The starting design is an antibody Fv that sits across a loop of an IrrE N-terminal-like domain-containing protein from Bacillales. Its heavy chain (HC) and light chain (LC) share that loop, while CDR-H2 also reaches the neighbouring helices.

Target: MPNEIKVGGMIYSVVEKEAVIIDDDRNHAGKCNYTECQIELLSSLNPLRKEQTFFHELTHAILYEAGYMYDEHDEDLVDRFAIVAHQVFKDNWSNDVAVDVTMTYGGEEVSRKVHVTGSRL

Starting design: VH: QVQLVQSGAEVKKPGASVKVSCKASGYTLKDAATHWVRQAPGQGLEWMGETLRRRGFATYNEKFKGKATMTRDTSTSTAYMELSSLRSEDTAVYYCTISVSGLGSATYWGQGTLVTVSS VL: DIVMTQTPLSLSVTPGQPASISCRSSQSLVDDNGLFFIEWYLQKPGQSPKLLIYKLSNRFSGVPDRFSGSGSGTGFTLKISRVEAEDVGVYYCFQGLRPPLTFGGGTKLEIK

The predicted pose of the binder on its target:
């Protein structure tokens, strides 16, 4: 996950915590704090769920910076949007590349597939 | 009042799986967090993991990763825990709990489900 | 993992006398807002555990006022001002802040 992300001219810090607390309750996967411009992610989530949660909170940040008050954010809409947005990003801007590496030794070609993984979030 | 009613006792052979259910009544299980706790015979309490509020993602005590799978179905107000690859040391009473926001982590407890694993 | 160490392991108390159970955590249980995530549970014989105290000192609904929780730093105490026969069982402290969430080893309370 990135350490920060720029949203509509604001810079949101991205932090992982052992507990994400909202209203004195720790049973949350993530939190978007609009005043402090911070996205919190629960560190114990598996990597894919952590990515899903990041996009969920990023969607809240995007909606807020687009002018929707925090109480106008429909959680079902945010979740559905974030799931698809996450997939759109992975399918189109991910550095995950399967590469056929072909080399020549004495006039013979040798090839195999190599996977390279990266992220620009 | 709030009640958590768990499925009945199970006797299983090593290598089998079991799925414990936990139905909430008297309380709407919309975004409630759940915790699962085990108690081996004659022993204390051990936290196994939880399903979180929004979206019901599960997080596990490392000891039970790969052993336990925790899910829930909000349409039926039912939480589930499945234990796989059972061994004799998995013999225990398994409790479901719910966490009411702003109160304790295990605000309400089910009656417990005894899972006995014997050859 | 946060280790929760309870003392004593067992307690035998004359009815009407006070009782005190200690719990020590290996790490801080305080969040960024100064809130303590320490809880106490009672498991009466043959029953499921039940919540007594949450967030250090708050009694759960229906819990008699003879039960009180307190503490500071990493040391916590459950007190029963006057023990009654219905208080028999095993008491557990619990930290609800950092995964894995952990219980103390338990303290068995008996009546003399």
């Amino acid at each position: 996950m990135p350490n920060e992300i720029k949203v509509g001219g604001m810079i949101y810090s991205v932090v992982e915590k052992e507990a994400v607390i909202i209203d004195d309750d720790r049973n949350h996967a993530g939190k978007c704090n609009y005043t402090e411009c911070q996205i919190e992610l629960l560190s114990s989530l598996n990597p894919l769920r952590k990515e899903q949660t990041f996009f969920h909170e990023l969607t809240h940040a995007i909606l807020y910076e687009a002018g929707y008050m925090y109480d106008e954010h429909d959680e079902d809409l945010v979740d559905r949007f974030a799931i698809v947005a996450h997939q759109v990003f992975k399918d189109n801007w991910s550095n995950d590349v399967a590469v056929d590496v072909t080399m020549t030794y004495g006039g013979e070609e040798v090839s195999r597939k190599v996977h390279v993984t990266g992220s620009r979030l | 009042q709030v009640q958590l009613v768990q499925s009945g006792a199970e006797v299983k052979k090593p290598g089998a799986s079991v799925k414990v259910s936990c139905k909430a009544s008297g309380y709407t299980l919309k975004d409630a967090a759940t915790h699962w706790v085990r108690q081996a015979p004659g022993q204390g309490l051990e936290w196994m993991g939880e399903t979180l509020r929004r979206r019901g993602f599960a997080t596990y005590n490392e000891k039970f990763k790969g052993k336990a799978t925790m899910t829930r179905d909000t349409s039926t107000s039912t939480a589930y825990m499945e234990l796989s690859s059972l061994r004799s040391e998995d013999t225990a009473v398994y409790y479901c709990t719910i966490s009411v926001s702003g109160l304790g982590s295990a605000t309400y407890w089910g009656q417990g489900t005894l899972v006995t694993v014997s050859s | 993992d946060i280790v929760m160490t309870q003392t004593p392991l067992s307690l035998s108390v004359t009815p009407g006398q006070p009782a005190s159970i200690s719990c020590r955590s290996s790490q801080s249980l305080v969040d960024d807002n100064g809130l303590f995530f320490i809880e106490w549970y009672l498991q009466k014989p043959g029953q499921s555990p039940k919540l007594l105290i949450y967030k250090l000192s708050n009694r759960f609904s229906g819990v008699p006022d003879r039960f009180s929780g307190s503490g500071s730093g990493t040391g916590f105490t459950l007190k029963i001002s006057r023990v009654e026969a219905e208080d028999v069982g095993v008491y557990y402290c619990f930290q609800g802040l950092r995964p894995p969430l952990t219980f103390g080893g338990g303290t068995k309370l008996e009546i003399k």

All structures and effects on binding here are computed estimates, not measurements. Numbering is sequential along each chain; binder residues carry HC or LC, and unprefixed residues are the target's.

At the centre, HC Glu50 forms a salt bridge with target Arg26, and several HC side chains surround Asn27. HC Leu52 and HC Phe57 cover the adjoining surface, while the light chain meets Lys17, Glu18, Ile21 and Asp24.

Trial 1 changes HC Phe57 to Gln and LC Lys55 to Arg. The phenylalanine lies against Leu45, Arg49 and Gln52, and the lysine hydrogen-bonds to the Asp24 backbone. Predicted affinity is severely compromised. The complex cannot be placed reliably; losing the aromatic face is a plausible cause, but neither substitution is isolated.

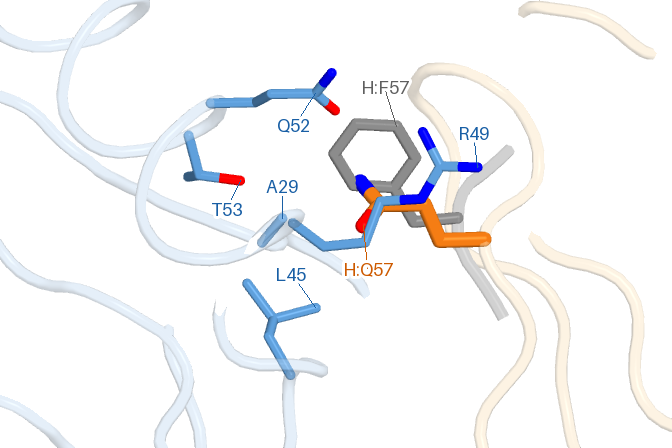
HC Phe57 to Gln beside target Leu45, Arg49 and Gln52, with the old side chain gray, the new one orange and target residues blue. Dashes in these pictures mark polar contacts in a single prediction; only those that persist from model to model count as bonds in the text.

Trial 2 changes HC Ala33, which rests on Asn27, to Gly, and LC Gly96, which grazes Arg26, to Thr. The variant is predicted to perform worse than the running best. Its pose is uncertain, though a branched side chain might crowd Arg26.

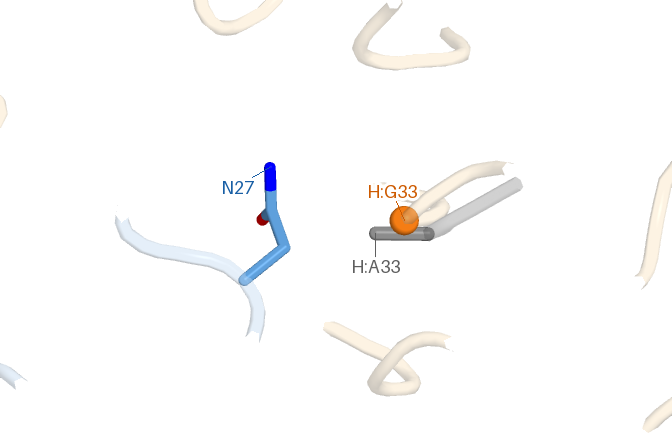
HC Ala33 to Gly beside target Asn27.

Trial 3 changes LC Gly96 to Asp and LC Leu97 to Trp. Both border Arg26, the leucine bonding to it through its backbone. Modelled binding is essentially no different from the running best. LC Asp96 now supplies a backbone bond, and the tryptophan only skims Ala19, Ile21 and Arg26, so its bulk seems to add little.

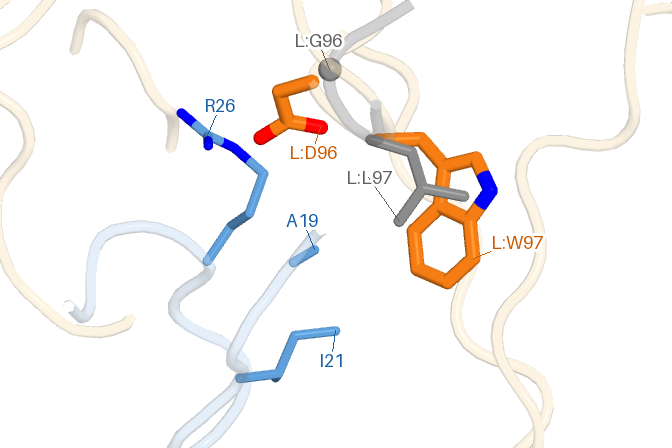
LC Leu97 to Trp and LC Gly96 to Asp near target Ala19, Ile21 and Arg26.

Trial 4 changes HC Leu52, which contacts Asn27, His28, Ala29 and Leu42, to Ile, and LC Gly96, beside Arg26, to Pro. With these in the binder, predicted affinity falls. No dependable pose emerges; either the shifted branching or proline's rigid backbone could spoil the fit.

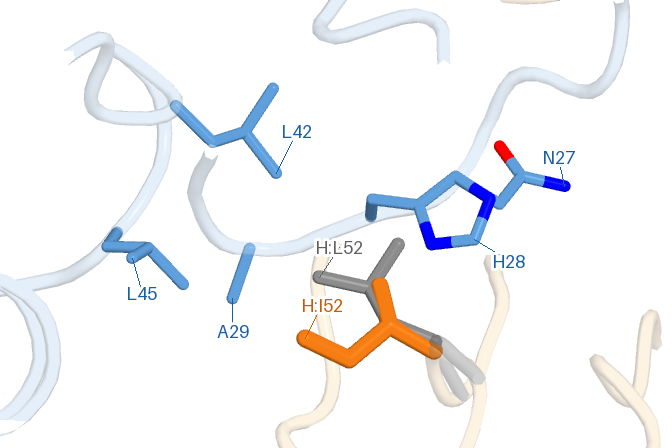
HC Leu52 to Ile beside target Asn27, His28, Ala29 and Leu42.

Trial 5 changes LC Phe37, which covers Ile21, to Leu, and LC Gly96, at the edge of Arg26, to Val. Interaction with the target is expected to be disfavoured. The geometry is unresolved, so thinner cover of Ile21 or crowding at Arg26 can only be suspected.

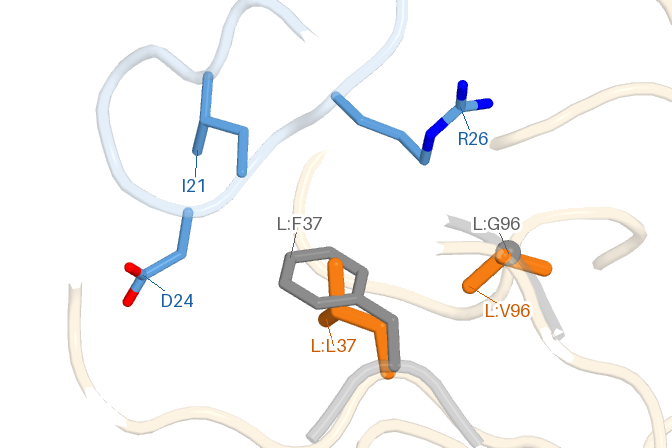
LC Phe37 to Leu and LC Gly96 to Val near target Ile21, Asp24 and Arg26.

Trial 6 changes HC Leu52 to Ser and HC Phe57 to Leu. Between them, the original residues cover Ala29, Leu42 and Leu45. The pair is predicted to disfavour complex formation. There is no trustworthy pose, but both side chains shrink and probably bury less of this nonpolar patch.

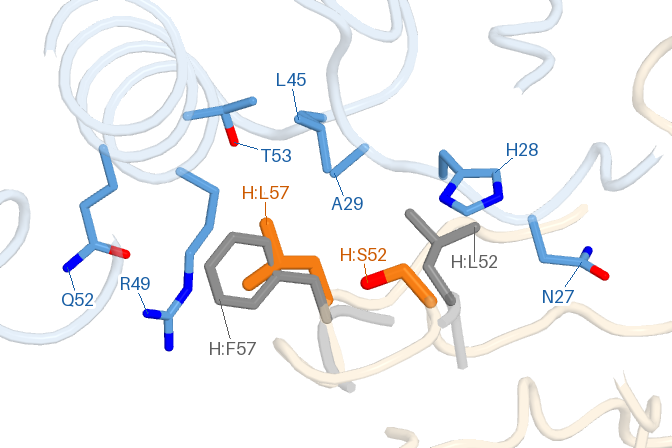
HC Phe57 to Leu and HC Leu52 to Ser near target Asn27, Ala29, Leu45 and Arg49.

Trial 7 changes HC Ser99, a hydrogen-bond partner of Asn27, to Ile, and LC Phe37, over Ile21, to Met. Computed affinity is badly compromised. The binding mode is unclear; a bulky nonpolar group by Asn27 and the missing ring are both possible causes.

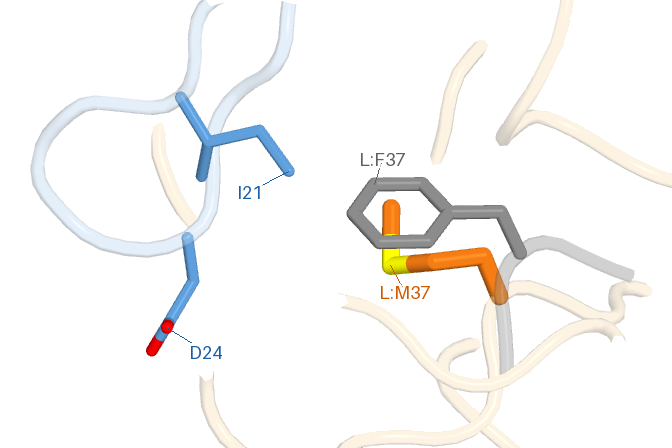
LC Phe37 to Met beside target Ile21 and Asp24.

Trial 8 changes HC His35, which hydrogen-bonds to Asn27, to Gln, and HC Arg54, which just reaches Glu75, to His. The variant is predicted to perform on par with the running best. The new residues brush Arg26 and His28 respectively. HC Glu50 picks up a bond to Asn27, perhaps offsetting the one lost.

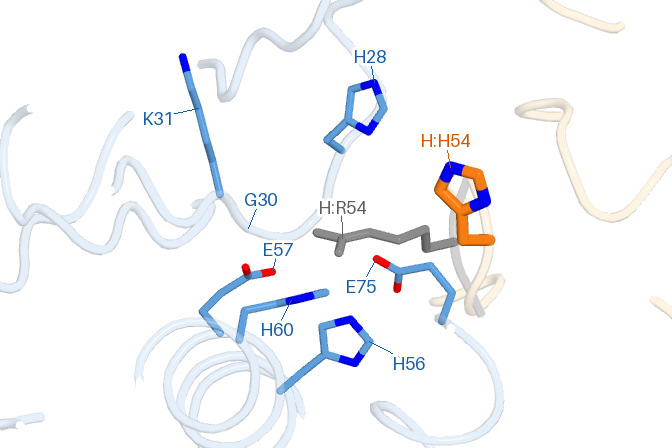
HC Arg54 to His near target His28, Glu57 and Glu75.

Trial 9 changes HC Arg55 to Leu and HC Phe57 to Ile. The arginine touches His56 and pairs with Asp79, while the ring lies on Leu45, Arg49 and Gln52. This is modelled as a far weaker binder than the running best. No pose is secure, but the result fits a need for an aromatic at HC 57.

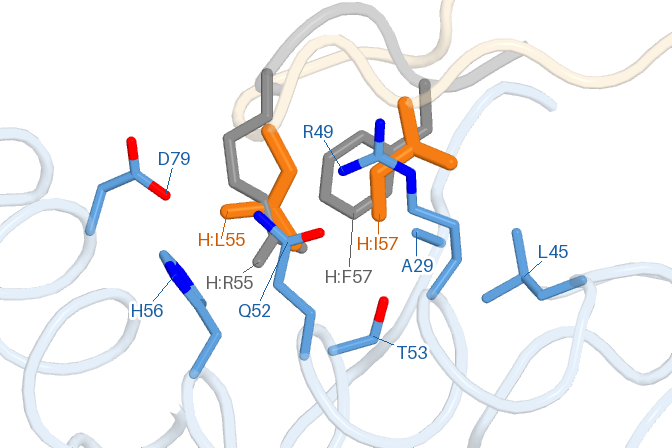
HC Phe57 to Ile and HC Arg55 to Leu near target Leu45, Arg49, His56 and Asp79.

Trial 10 changes HC Phe57, on that same patch, to Trp, and HC Ser101, in slight contact with Asp25, to His. With both in place, predicted affinity holds. Tryptophan keeps the ring's contacts and adds Ala29, and histidine hydrogen-bonds to Asp25. A larger aromatic appears tolerated, though losses elsewhere may cancel the gains. The starting design remains the running best.

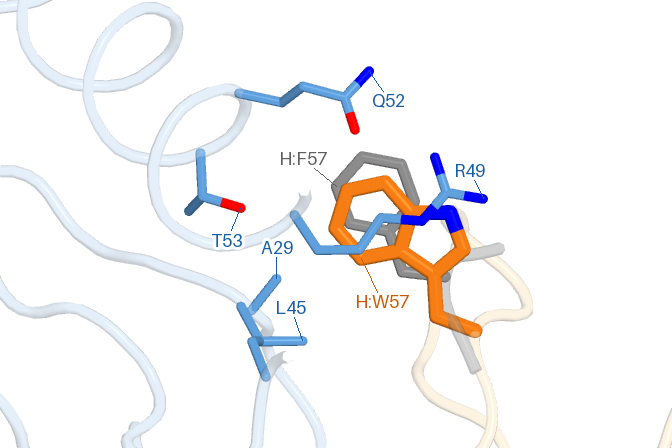
HC Phe57 to Trp beside target Ala29, Leu45, Arg49 and Gln52.

Trial 11 changes HC Leu52, against Asn27, His28, Ala29 and Leu42, to Phe, and LC Arg98, salt-bridged to Glu18, to Lys. Interaction is predicted to be favoured, and both substitutions are carried forward. Lysine preserves the bridge, while phenylalanine keeps the leucine's contacts and extends to Leu45. Fuller packing may be the reason, although the two effects are not separated.

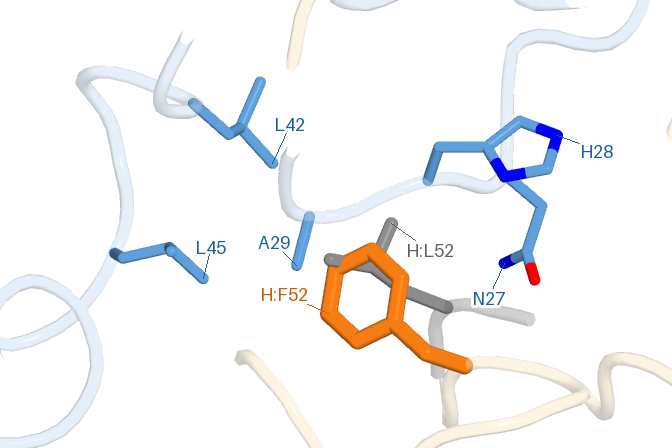
HC Leu52 to Phe beside target Asn27, His28, Ala29, Leu42 and Leu45.

Trial 12 changes HC Ala33 to Gly and HC Arg53 to Lys. The alanine touches Asn27; the arginine pairs with Asp25 and bonds to Asn27 through its backbone. The pair is expected to favour complex formation, and both are kept. Glycine largely withdraws from Asn27, while lysine retains the arginine's interactions and adds hydrogen bonds to His28 and the Asn27 backbone, which may explain the gain. The same glycine appeared in trial 2, so the accompanying changes seem to matter.

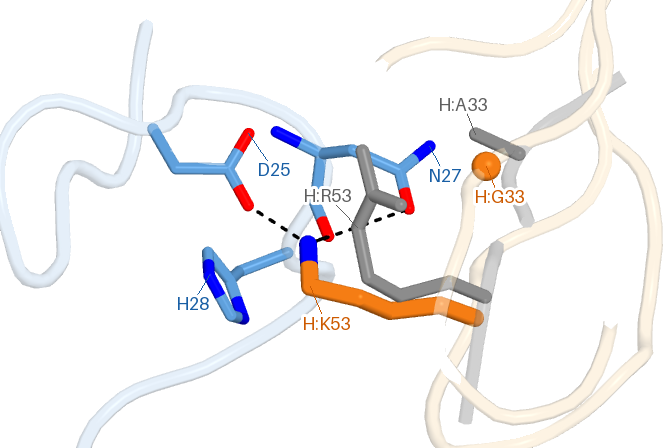
HC Arg53 to Lys and HC Ala33 to Gly near target Asp25, Asn27 and His28.

Trial 13 changes LC Phe37, now against Ile21 and Asp24, to Ser, and LC Gly96, whose backbone bonds to Arg26, to Phe. Predicted affinity is heavily compromised. Serine makes no lasting contact, and hydrogen bonds from HC Lys53 and LC Lys55 disappear. The new ring leans on Arg26 but apparently cannot stand in for the one removed.

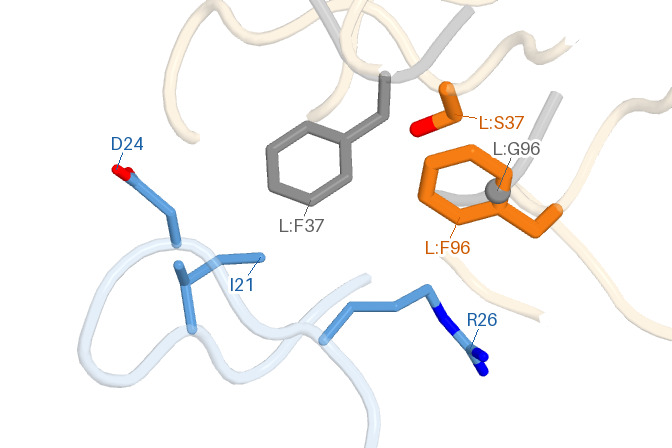
LC Phe37 to Ser and LC Gly96 to Phe near target Ile21, Asp24 and Arg26.

Trial 14 changes HC Arg55 to Gln and HC Ser101 to Gly. The arginine contacts Thr53 and His56 and bridges to Asp79, and the serine rests on Asp25. The variant is predicted to perform better than the running best, so both are adopted. Glutamine still touches Asp79, and glycine hardly meets Asp25. HC Arg54 gains hydrogen bonds to His28 and the Gly30 backbone, and HC Phe57 gains contact with Gln52, suggesting that better-seated neighbours outweigh the lost salt bridge.

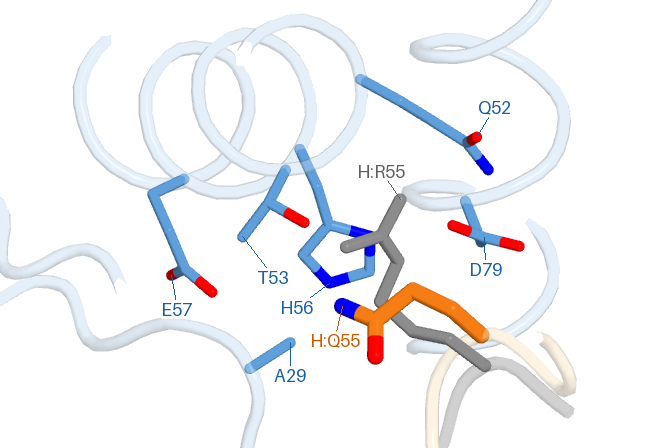
HC Arg55 to Gln near target Thr53, His56 and Asp79.

Trial 15 changes HC Phe57, spanning Ala29, Leu45, Arg49 and Gln52, to Glu, and LC Phe37, on Ile21, to Trp. This is computed to be a much weaker binder than the running best. Tryptophan adds Asp24 and Arg26, but glutamate retains only Leu45. Trading a broad ring for a charge on that patch is the likelier cause.

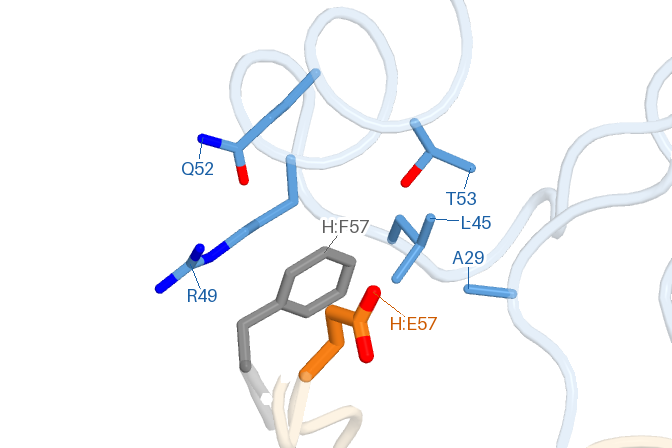
HC Phe57 to Glu beside target Ala29, Leu45, Arg49 and Gln52.

Trial 16 changes LC Asp31, close to the like-charged Asp24, to Ala, and LC Lys98, paired with Glu18, to Met. When both go in, predicted affinity holds, and neither is kept. Alanine grazes Ile21, and methionine touches Glu18 without a salt bridge. Relief of repulsion may balance the lost attraction.

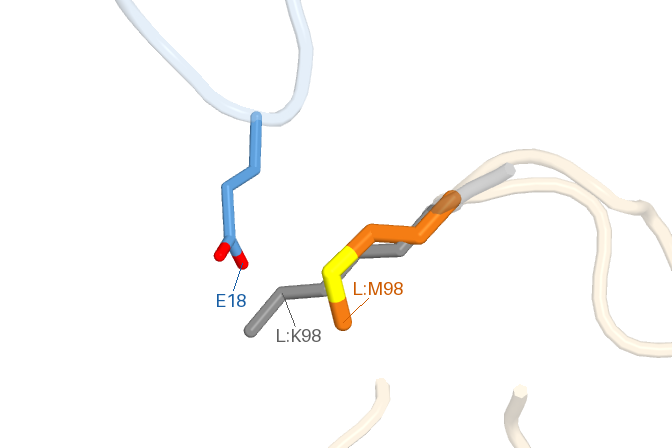
LC Lys98 to Met beside target Glu18.

Trial 17 changes HC Phe52, which covers Asn27, His28, Ala29 and Leu42, to Gly, and HC Gly101, near Asp25, to Lys. The pair is predicted to strongly disfavour complex formation. No reliable pose results. Removing the ring probably leaves a central gap, though the lysine may also interfere.

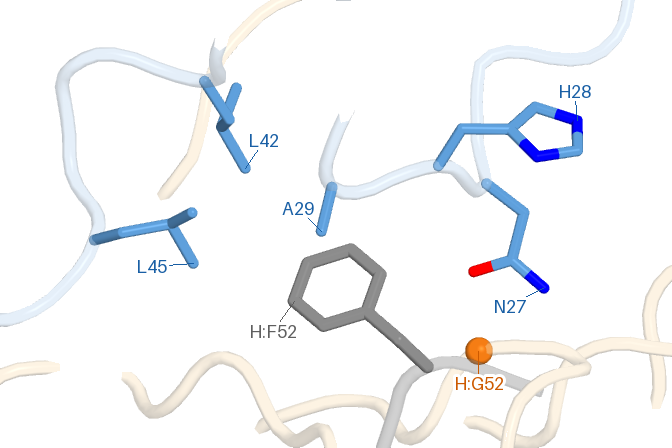
HC Phe52 to Gly beside target Asn27, His28, Ala29 and Leu42.

The overall best is the trial 14 design, predicted to bind far better than the start, with a confidently modelled interface. It carries HC Ala33 to Gly, HC Leu52 to Phe, HC Arg53 to Lys, HC Arg55 to Gln, HC Ser101 to Gly and LC Arg98 to Lys.

Final design: VH: QVQLVQSGAEVKKPGASVKVSCKASGYTLKDAGTHWVRQAPGQGLEWMGETFKRQGFATYNEKFKGKATMTRDTSTSTAYMELSSLRSEDTAVYYCTISVGGLGSATYWGQGTLVTVSS VL: DIVMTQTPLSLSVTPGQPASISCRSSQSLVDDNGLFFIEWYLQKPGQSPKLLIYKLSNRFSGVPDRFSGSGSGTGFTLKISRVEAEDVGVYYCFQGLKPPLTFGGGTKLEIK

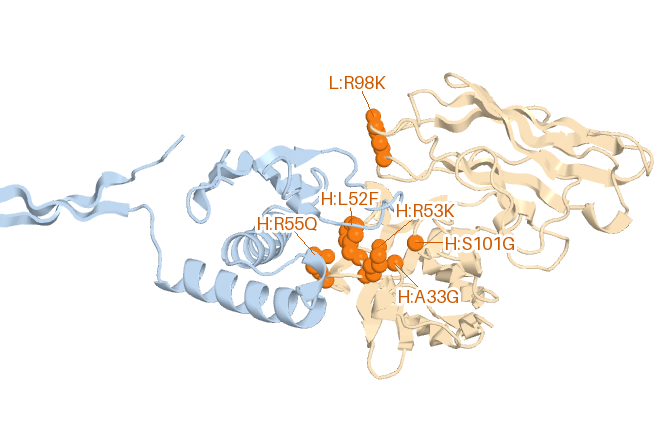
The final complex, with the target pale blue, the binder pale orange and side chains that differ from the start as orange spheres.

The predictions favour a binder anchored by CDR-H2, with Phe at HC 52 and an aromatic at HC 57 covering target Ala29, Leu42 and Leu45. Polar partners surround that patch: HC Glu50 for Arg26 and Asn27, HC Lys53 for Asp25, Asn27 and His28, and HC Arg54 for Glu57 and Glu75. Neutral Gln suffices at HC 55, and glycine is accommodated at HC 33 and HC 101. On the light chain, they favour LC Phe37 over Ile21, with LC Lys55 at Asp24 and LC Lys98 at Glu18.

Because every substitution is tested in a pair, these preferences are inferences. The predictions argue against small residues at HC 52, non-aromatic residues at HC 57 and replacing LC Phe37, and more tentatively against nonpolar bulk at HC 99 and branched, rigid or aromatic residues at LC 96.